# Reading a minibinder interface with phloem protein 2

The starting design is a 92-residue minibinder that lays two helices across the loops and neighbouring strands of phloem protein 2, from a flowering plant. All structures and binding outcomes here are computed, with none measured in the lab.

Target: MLYARNLSITWGEDKRYWNWPYAVETTSNGDEEMVDVAELVKVCWLEVQGKFDTSNLSPETTYKVVFVVMIKDPAYGWEVPVSVKLELPSGETQVHKVDLLRKPRADWIEINVGEFKTCPPNNNGDVHFSMFEIEGGKWKRGIVVKGVSIRPKS

Starting design: HMSKKEKKEKLRKQIEEDEEKLENMMEQYKDLMEDFEEEVAKIEKKGGGEESSEEIEKQEDEFEKKAAQMPKNIQNRRERIRKKIKKLKKLQ

Predicted complex (target, then binder):
């Protein structure tokens, strides 16, 4: 898991736009850990980005990339779909839109970004991933970003 | 006719100029967001209720009108930078 503090969030250090509360994570053995999460106060320019070096991953393995987020009430602005993008070291991109309006509230959910297999040229270099809505000038509130999960699909 | 080294340096300088302009454009957009926040804060300080919600909605609409083409212009500048970076990589 790449947690939100390891992501690049446009104006993320500005408390007028983003708060950084703690969330409790329960480990597999029942221990509790505190992690920072990025809670959107209000913006028109939603942009969360990150990268991960694929050379650290197992070779010849298909990986799934997801944003882990929560939609919290009061929430608005999600009638405009949000884009997610995956860019591979090859330069190949996967882009699609996600309808957050219909997602469950108050629970951590996974937003699928894309998949890739760690074979040349995608076994050396960075994958880049982003979640964004920056075109419409619409104010948005009520998303909490925990991070990005990159895990073997099989 | 320019050398490969001179072409690279000229292109690097153009990229730097575009990135500076992009940063200025992002700051202008942020300034509009800050103006909106100030107006909303004034409305909330006067009190809550239905009238305050209506005034905030009007401020949101005014912000959208002021922002107009700014998001599109910012994205166009980013694409311009991306294209130049690709061109620079081909020269290396």
């Amino acid at each position: 898991m790449l947690y939100a503090r390891n992501l690049s969030i446009t104006w993320g250090e500005d408390k007028r736009y983003w708060n950084w509360p703690y969330a409790v994570e329960t480990t597999s053995n029942g221990d509790e850990e505190m992690v920072d999460v990025a809670e959107l106060v209000k913006v028109c320019w939603l942009e969360v980005q990150g990268k991960f070096d694929t050379s650290n991953l197992s070779p010849e393995t298909t990986y799934k990339v997801v944003f882990v987020v929560m939609i919290k009430d009061p929430a608005y602005g999600w009638e405009v779909p949000v884009s997610v993008k995956l860019e591979l070291p090859s330069g190949e991109t996967q882009v699609h839109k996600v309808d957050l309006l219909r997602k469950p509230r108050a629970d951590w959910i996974e937003i699928n970004v894309g998949e890739f297999k760690t074979c040349p040229p995608n076994n050396n270099g960075d994958v880049h991933f982003s979640m964004f809505e920056i075109e419409g000038g619409k104010w948005k509130r009520g998303i909490v970003v925990k991070g990005v999960s990159i895990r073997p699909k099989s | 006719h320019m050398s490969k080294k001179e072409k690279k340096e000229k292109l690097r300088k153009q990229i730097e100029e575009d990135e500076e302009k992009l940063e200025n454009m992002m700051e202008q957009y942020k300034d509009l967001m800050e103006d909106f926040e100030e107006e909303v804060a004034k409305i909330e300080k006067k009190g809550g209720g239905e009238e305050s919600s209506e005034e905030i909605e009007k401020q949101e609409d005014e912000f959208e009108k002021k922002a107009a083409q700014m998001p599109k212009n910012i994205q166009n500048r980013r694409e311009r930078i991306r294209k130049k970076i690709k061109k620079l990589k081909k020269l290396q």

On binder helix 1, M26, Y29, K30, M33, F36 and E37 cover a surface rich in aromatics, including target W11, Y17, W45 and W139. On helix 2, E60 and F63 meet target W139, P71 and I74 meet target W45, and Q75 meets target I134. Salt bridges join binder K30, E34, E64 and R78 to target D14, R16, K138 and E47, respectively.

Each round mutates the template, meaning the best design so far, and is judged against it.

## Along helix 2

Round 1. Does E60R/I74L bind the target more tightly or more loosely than the template?

Prediction: More loosely. In the template, E60 rests against target W139 and I74 against target W45. The variant cannot be placed reliably, so its contacts are unknown, and either the charge reversal or the reshaped hydrophobic side chain could be responsible.

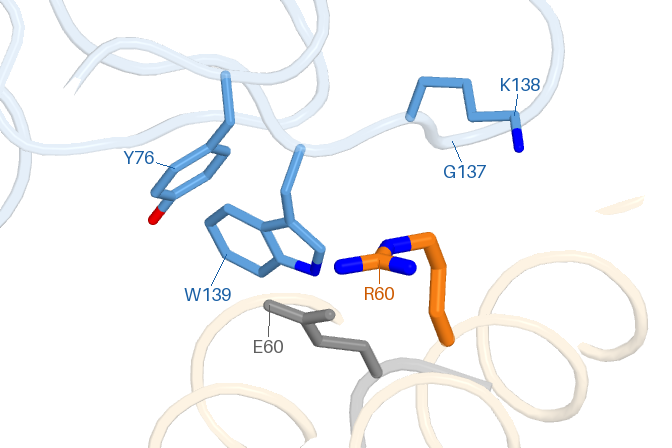
E60R near target G137, K138 and W139, with the old side chain gray, the new one orange and target residues blue. Each close-up shows one of several predicted models, with close polar atoms joined by dashes; the description keeps to bonds found in a majority of the models.

Round 2. Would you expect K89Q to destabilise the complex?

Prediction: No, stability likely stays the same. Position 89, near the end of helix 2, makes no lasting target contact as lysine or glutamine. The template is unchanged.

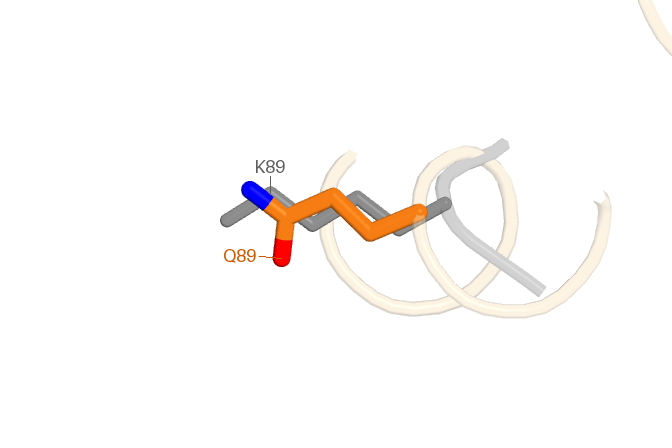
K89Q, with no target residue close enough to draw.

Round 3. Is R78V a tighter or a looser binder than the template?

Prediction: Looser. R78 on helix 2 forms a salt bridge with target E47, which a short, uncharged valine cannot do. The variant's placement is uncertain, but losing that pairing is a plausible cause.

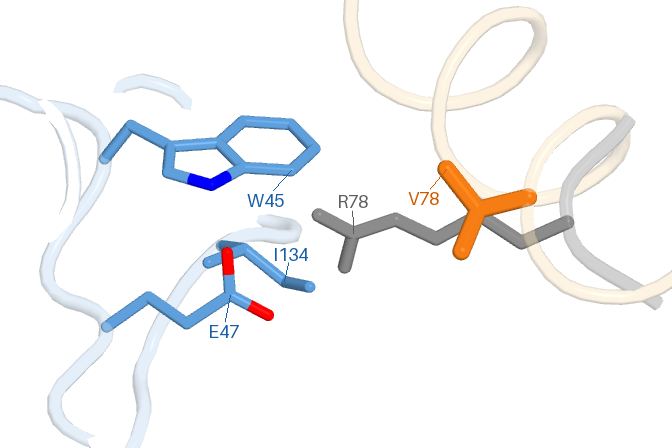
R78V, overlaid on the earlier pose, with target W45, E47 and I134.

## Around target W11, R16 and W45

Round 4. Would K30L bind any differently from the template?

Prediction: Yes, more weakly. K30 on helix 1 lies along target W11 and Y17 and pairs with target D14, despite the like charge of target R16 nearby. No dependable pose emerges for leucine. Lysine probably suits this site by offering both a hydrocarbon stem and a charged tip.

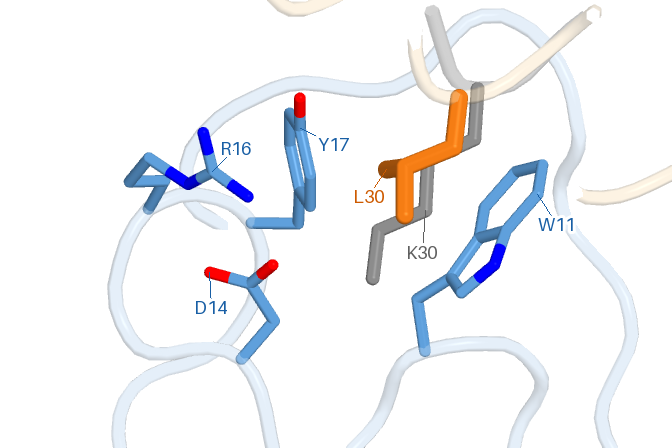
K30L beside target W11, D14, R16 and Y17.

Round 5. Is M26L affinity-enhancing, affinity-reducing or affinity-neutral?

Prediction: Affinity-reducing. M26 on helix 1 touches target W11 and W45. The variant's position is unresolved, but a flexible, unbranched methionine may fit these rings better than leucine does.

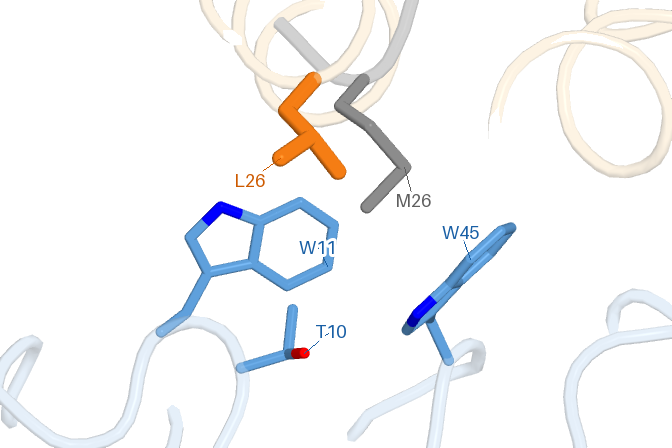
M26L beside target T10, W11 and W45.

Round 6. Would swapping the template for E34Q/I74R improve our hit?

Prediction: No, a setback. The mutations remove the charge with which E34 pairs with target R16 and put a charge where I74 meets target W45. With no trustworthy pose, their effects cannot be separated. The starting design remains the template.

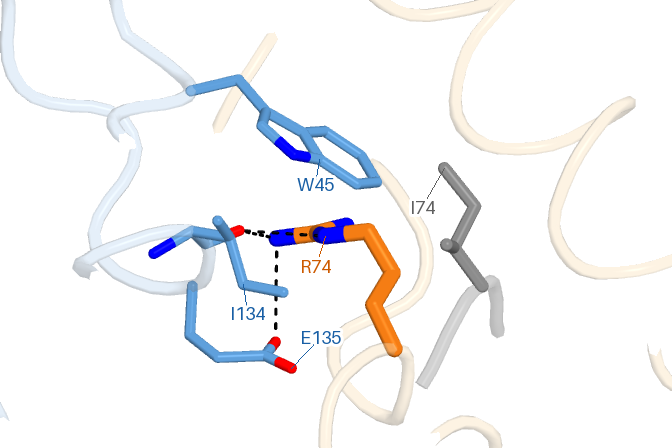
I74R near target W45, I134 and E135.

Round 7. Does M33Q/E34Q bind more tightly or more loosely than the template?

Prediction: More tightly. M33 on helix 1 contacts target W11, Y17, V43 and W139. Q33 sits against target V43, C44 and W139 and hydrogen-bonds to the backbone of target C44 and W45. Q34 gives up the salt bridge and only grazes target R16 and Y17.

Elsewhere, binder E37 gains contact with target K42 and W139, and binder P71 with target I134, while binder E64 loses some contact with target K138. An amide satisfying backbone groups is an appealing explanation, though neither mutation is tested alone. M33Q/E34Q becomes the template.

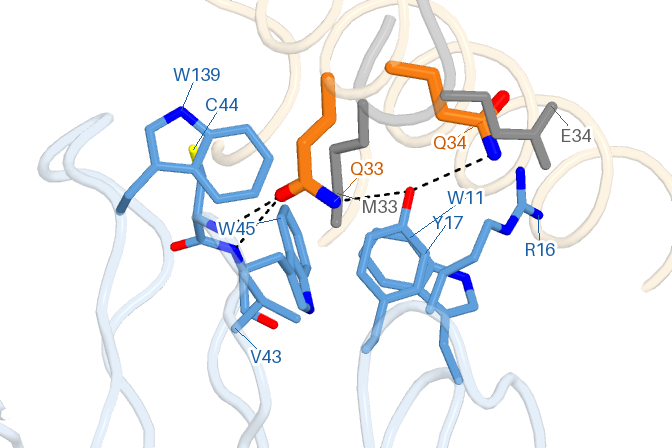
M33Q/E34Q among target W11, R16, Y17, V43, C44, W45 and W139.

Round 8. Would you expect M26L/Q69K to destabilise the complex?

Prediction: Yes, it is likely destabilised. L26 keeps target W45 but loses target W11, while position 69 on helix 2 stays clear of the target either way. Together with round 5, this suggests that reaching both tryptophans matters.

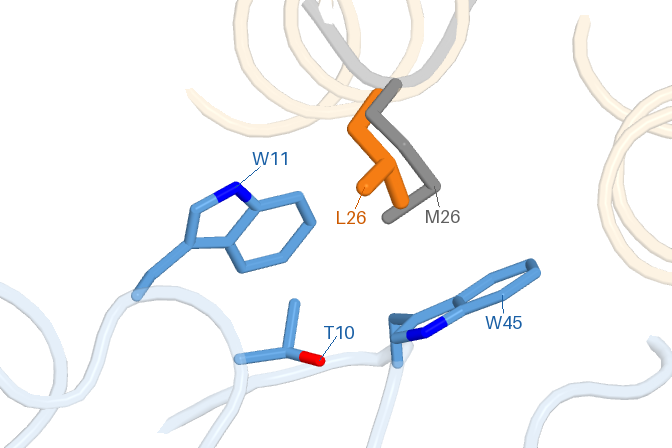
M26L with target T10, W11 and W45.

## The tryptophans and their flanking loops

Round 9. Is E37V/F63I a tighter or a looser binder than the template?

Prediction: Much looser. E37 touches target W139 and forms a salt bridge with target K42, and valine keeps neither. F63 lies against target C44 and G137, whereas I63 meets target W139 instead. Binder E60 picks up target K42 and W139, but binder Q33 loses its bond to the target W45 backbone. Both new side chains are smaller and beta-branched, so reduced reach and poorer helix formation may contribute.

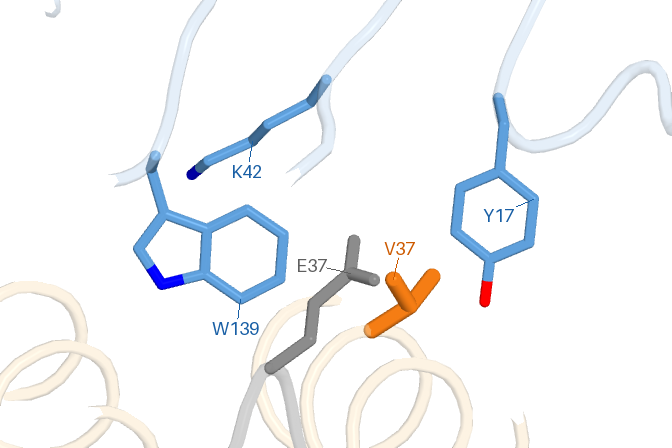
E37V near target Y17, K42 and W139.

Round 10. Would F36M/I74E bind any differently from the template?

Prediction: Yes, far more weakly. F36 on helix 1 contacts target W139, and I74 contacts target W45. The variant has no well-defined placement. A carboxylate beside that tryptophan and near target E47 could be unfavourable, but F36M may share the blame.

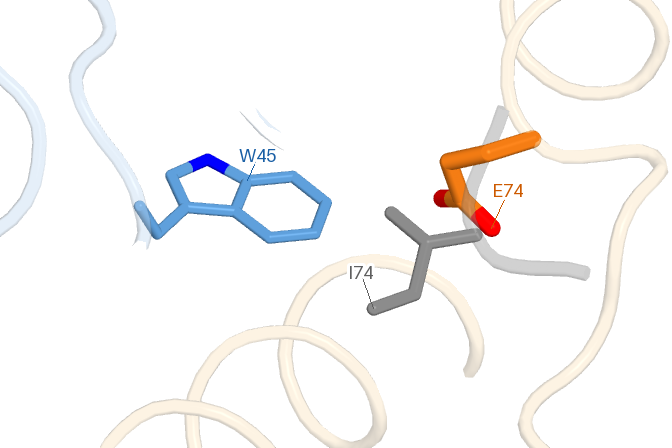
I74E, overlaid on the earlier pose, beside target W45.

Round 11. On the current template, is K89Q affinity-enhancing, affinity-reducing or affinity-neutral?

Prediction: Affinity-neutral. Neither side chain engages the target. The distant salt bridge between binder E37 and target K42 disappears at no evident cost, suggesting that it is dispensable. The template stays.

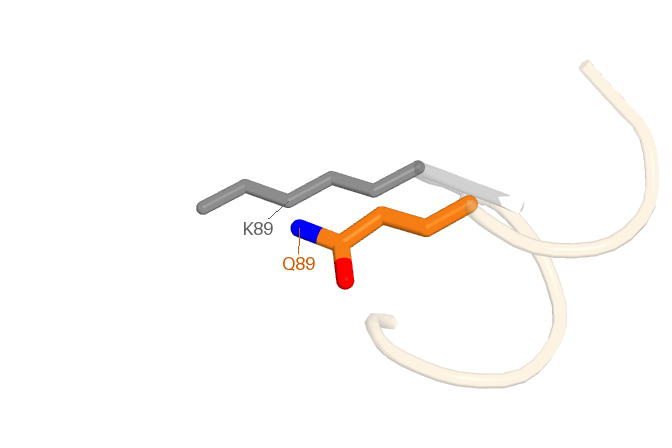
K89Q, with no target residue within drawing range.

Round 12. Would swapping the template for M26I/E37P improve our hit?

Prediction: No, a large setback. The mutations replace the methionine spanning target W11 and W45 and the glutamate meeting target K42 and W139. The pose is too uncertain to read. Proline lacks the backbone NH used in helical hydrogen bonding and may distort helix 1, while isoleucine may fit poorly at 26.

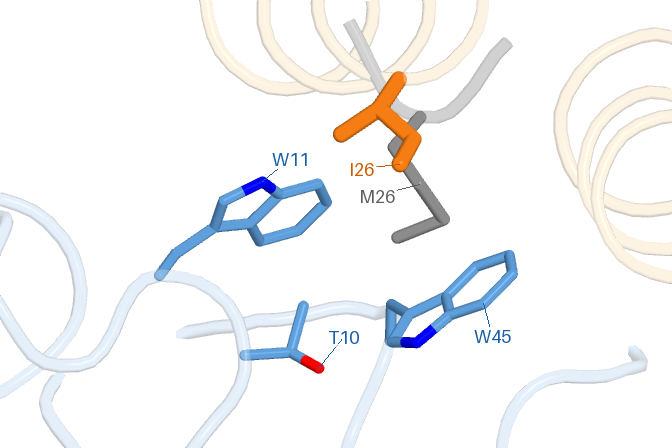
M26I beside target T10, W11 and W45.

## The face of helix 2 and target W139

Round 13. Does F63K/P71R bind more tightly or more loosely than the template?

Prediction: Much more loosely. K63 only brushes target C44 and G137, where phenylalanine rests. R71 keeps proline's contacts with target W45 and E135 and adds a hydrogen bond to the latter's backbone, but loses target I134. Binder Q33 also loses its bonds to the target backbone, and binder F36 leaves target W139. The new bond apparently cannot offset this wider loosening.

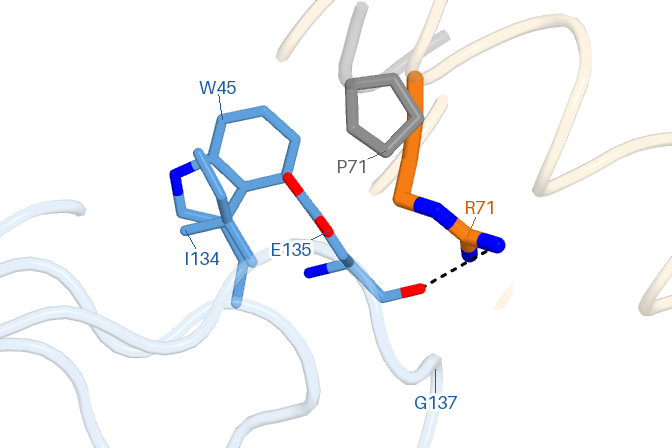
P71R among target W45, I134, E135 and G137.

Round 14. Would you expect E64R/I74Y to destabilise the complex?

Prediction: No, it is likely stabilised. E64 forms a salt bridge with target K138. R64 instead lies against target G137 and hydrogen-bonds to the backbone of target G136 and G137, despite the like charge nearby. Y74 keeps isoleucine's contact with target W45 and adds a hydrogen bond to target E47.

Binder R78 gains a hydrogen bond to target Q49, while binder Q33 loses its bond to the target W45 backbone. Glycines leave backbone accessible to arginine, and tyrosine combines a ring with a polar tip, so either mutation could help. Both enter the template.

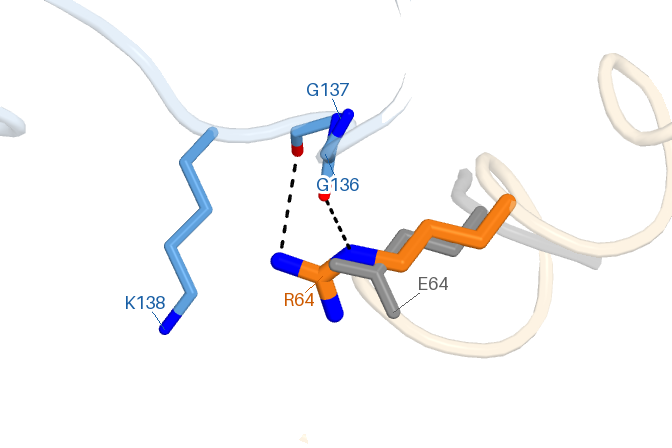
E64R beside target G136, G137 and K138.

Round 15. Is F36L a tighter or a looser binder than the template?

Prediction: Tighter. Leucine contacts target W139 just as phenylalanine does. Elsewhere, binder R82 reaches target E87, and binder R64 is no longer close to target K138. The smaller side chain may let the helices settle better, although the local contacts do not explain the gain. F36L is carried forward.

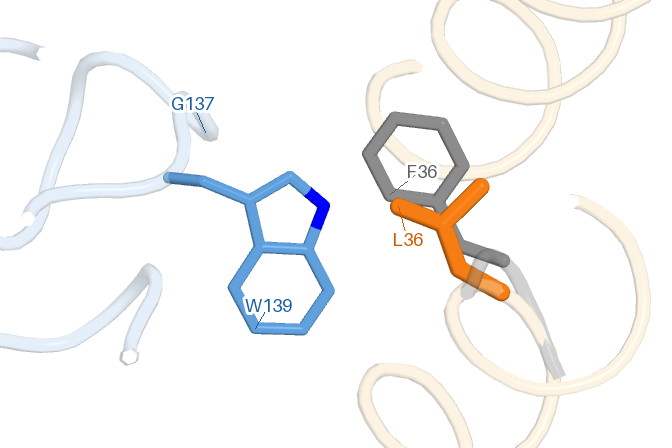
F36L near target G137 and W139.

Round 16. Would F63H bind any differently from the template?

Prediction: Yes, more weakly. Histidine still meets target C44 and G137, and binder E60 gains contact with target K138. However, binder R64 lets go of target G137, and binder Q33 loses a hydrogen bond that it makes to target Y17 in the template. A smaller, more polar ring seems to support its neighbours less well.

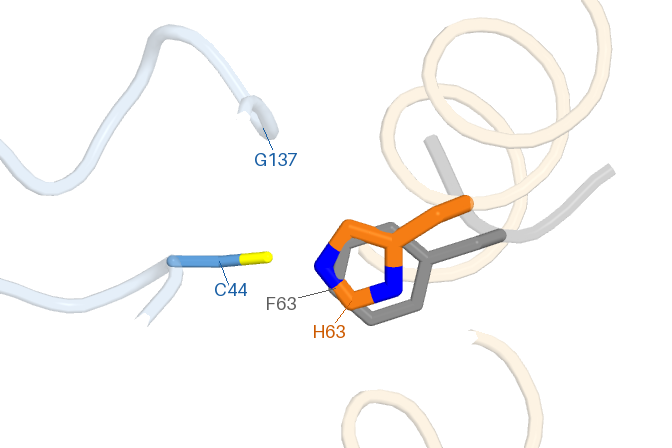
F63H beside target C44 and G137.

## Target I134 and the periphery

Round 17. Is D18L/Q75K affinity-enhancing, affinity-reducing or affinity-neutral?

Prediction: Strongly affinity-reducing. Position 18 on helix 1 has no persistent target contact before or after. Q75 touches target I134, but K75 finds no partner, and the binder adopts a different pose. Losing that contact may matter, though an indirect effect of D18L cannot be excluded.

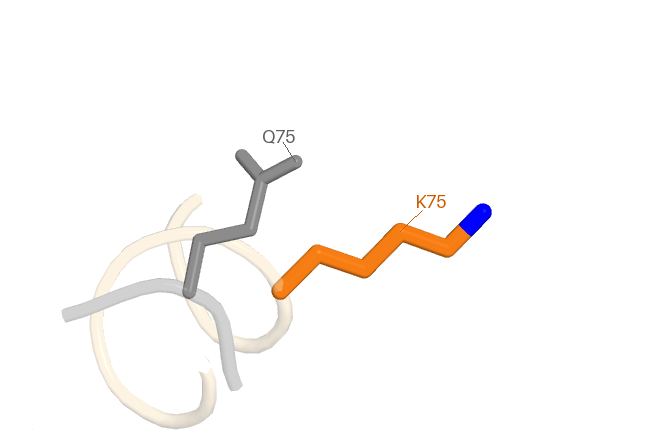
Q75K, with the old binder overlaid on the new pose and no target residue close enough to draw.

Round 18. Would swapping the current template for K89Q improve our hit?

Prediction: No, it is a lateral change. Position 89 again lies outside the interface with either side chain, and the template keeps its lysine.

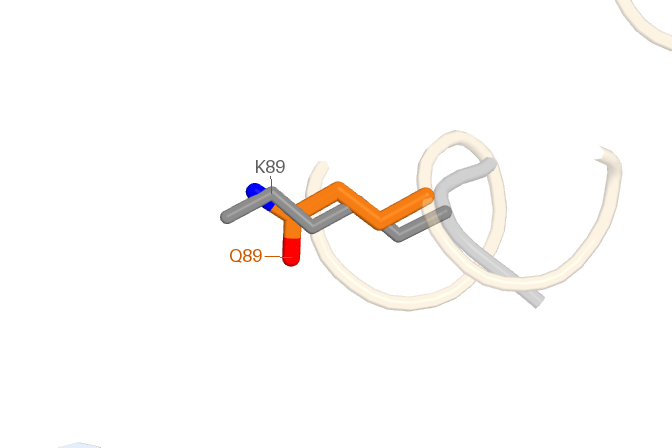
K89Q, with no target residue near enough to show.

## What the target asks of a binder

The best design comes from round 15 and carries M33Q/E34Q/F36L/E64R/I74Y. It is predicted to bind far better than the start, with a confidently modelled interface.

Final design: HMSKKEKKEKLRKQIEEDEEKLENMMEQYKDLQQDLEEEVAKIEKKGGGEESSEEIEKQEDEFRKKAAQMPKNYQNRRERIRKKIKKLKKLQ

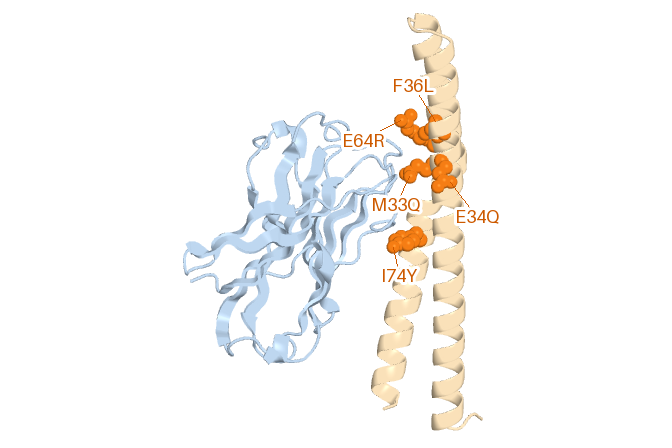
The final complex, with the target pale blue, the binder pale orange and side chains that differ from the start as orange spheres.

The predictions favor close cover of the target's tryptophans. Binder M26 and Y29 span target W11 and W45, with methionine preferred to leucine at 26. At target W139, binder position 36 does better as leucine than as phenylalanine, with E37 alongside. Binder F63 is the preferred side chain against target C44 and G137, while P71 and Q75 cover target I134.

Around this surface, the predictions favor polar groups with reachable partners. Binder K30 pairs with target D14, and binder R78 with target E47 and Q49. Binder Q33 and R64 bond to target loop backbone, and binder Y74 joins target W45 to E47, though each of these three is supported only as part of a double mutation. The starting salt bridges from binder positions 34 and 64 appear expendable, and lysine or glutamine serves equally at 89.

The predictions argue against trading K30 or R78 for a short hydrophobic residue, or F63 for a smaller or more polar one. With less certainty, because the mutations come in pairs, they also discourage valine or proline at 37 and charged side chains at 71, 74 and 75.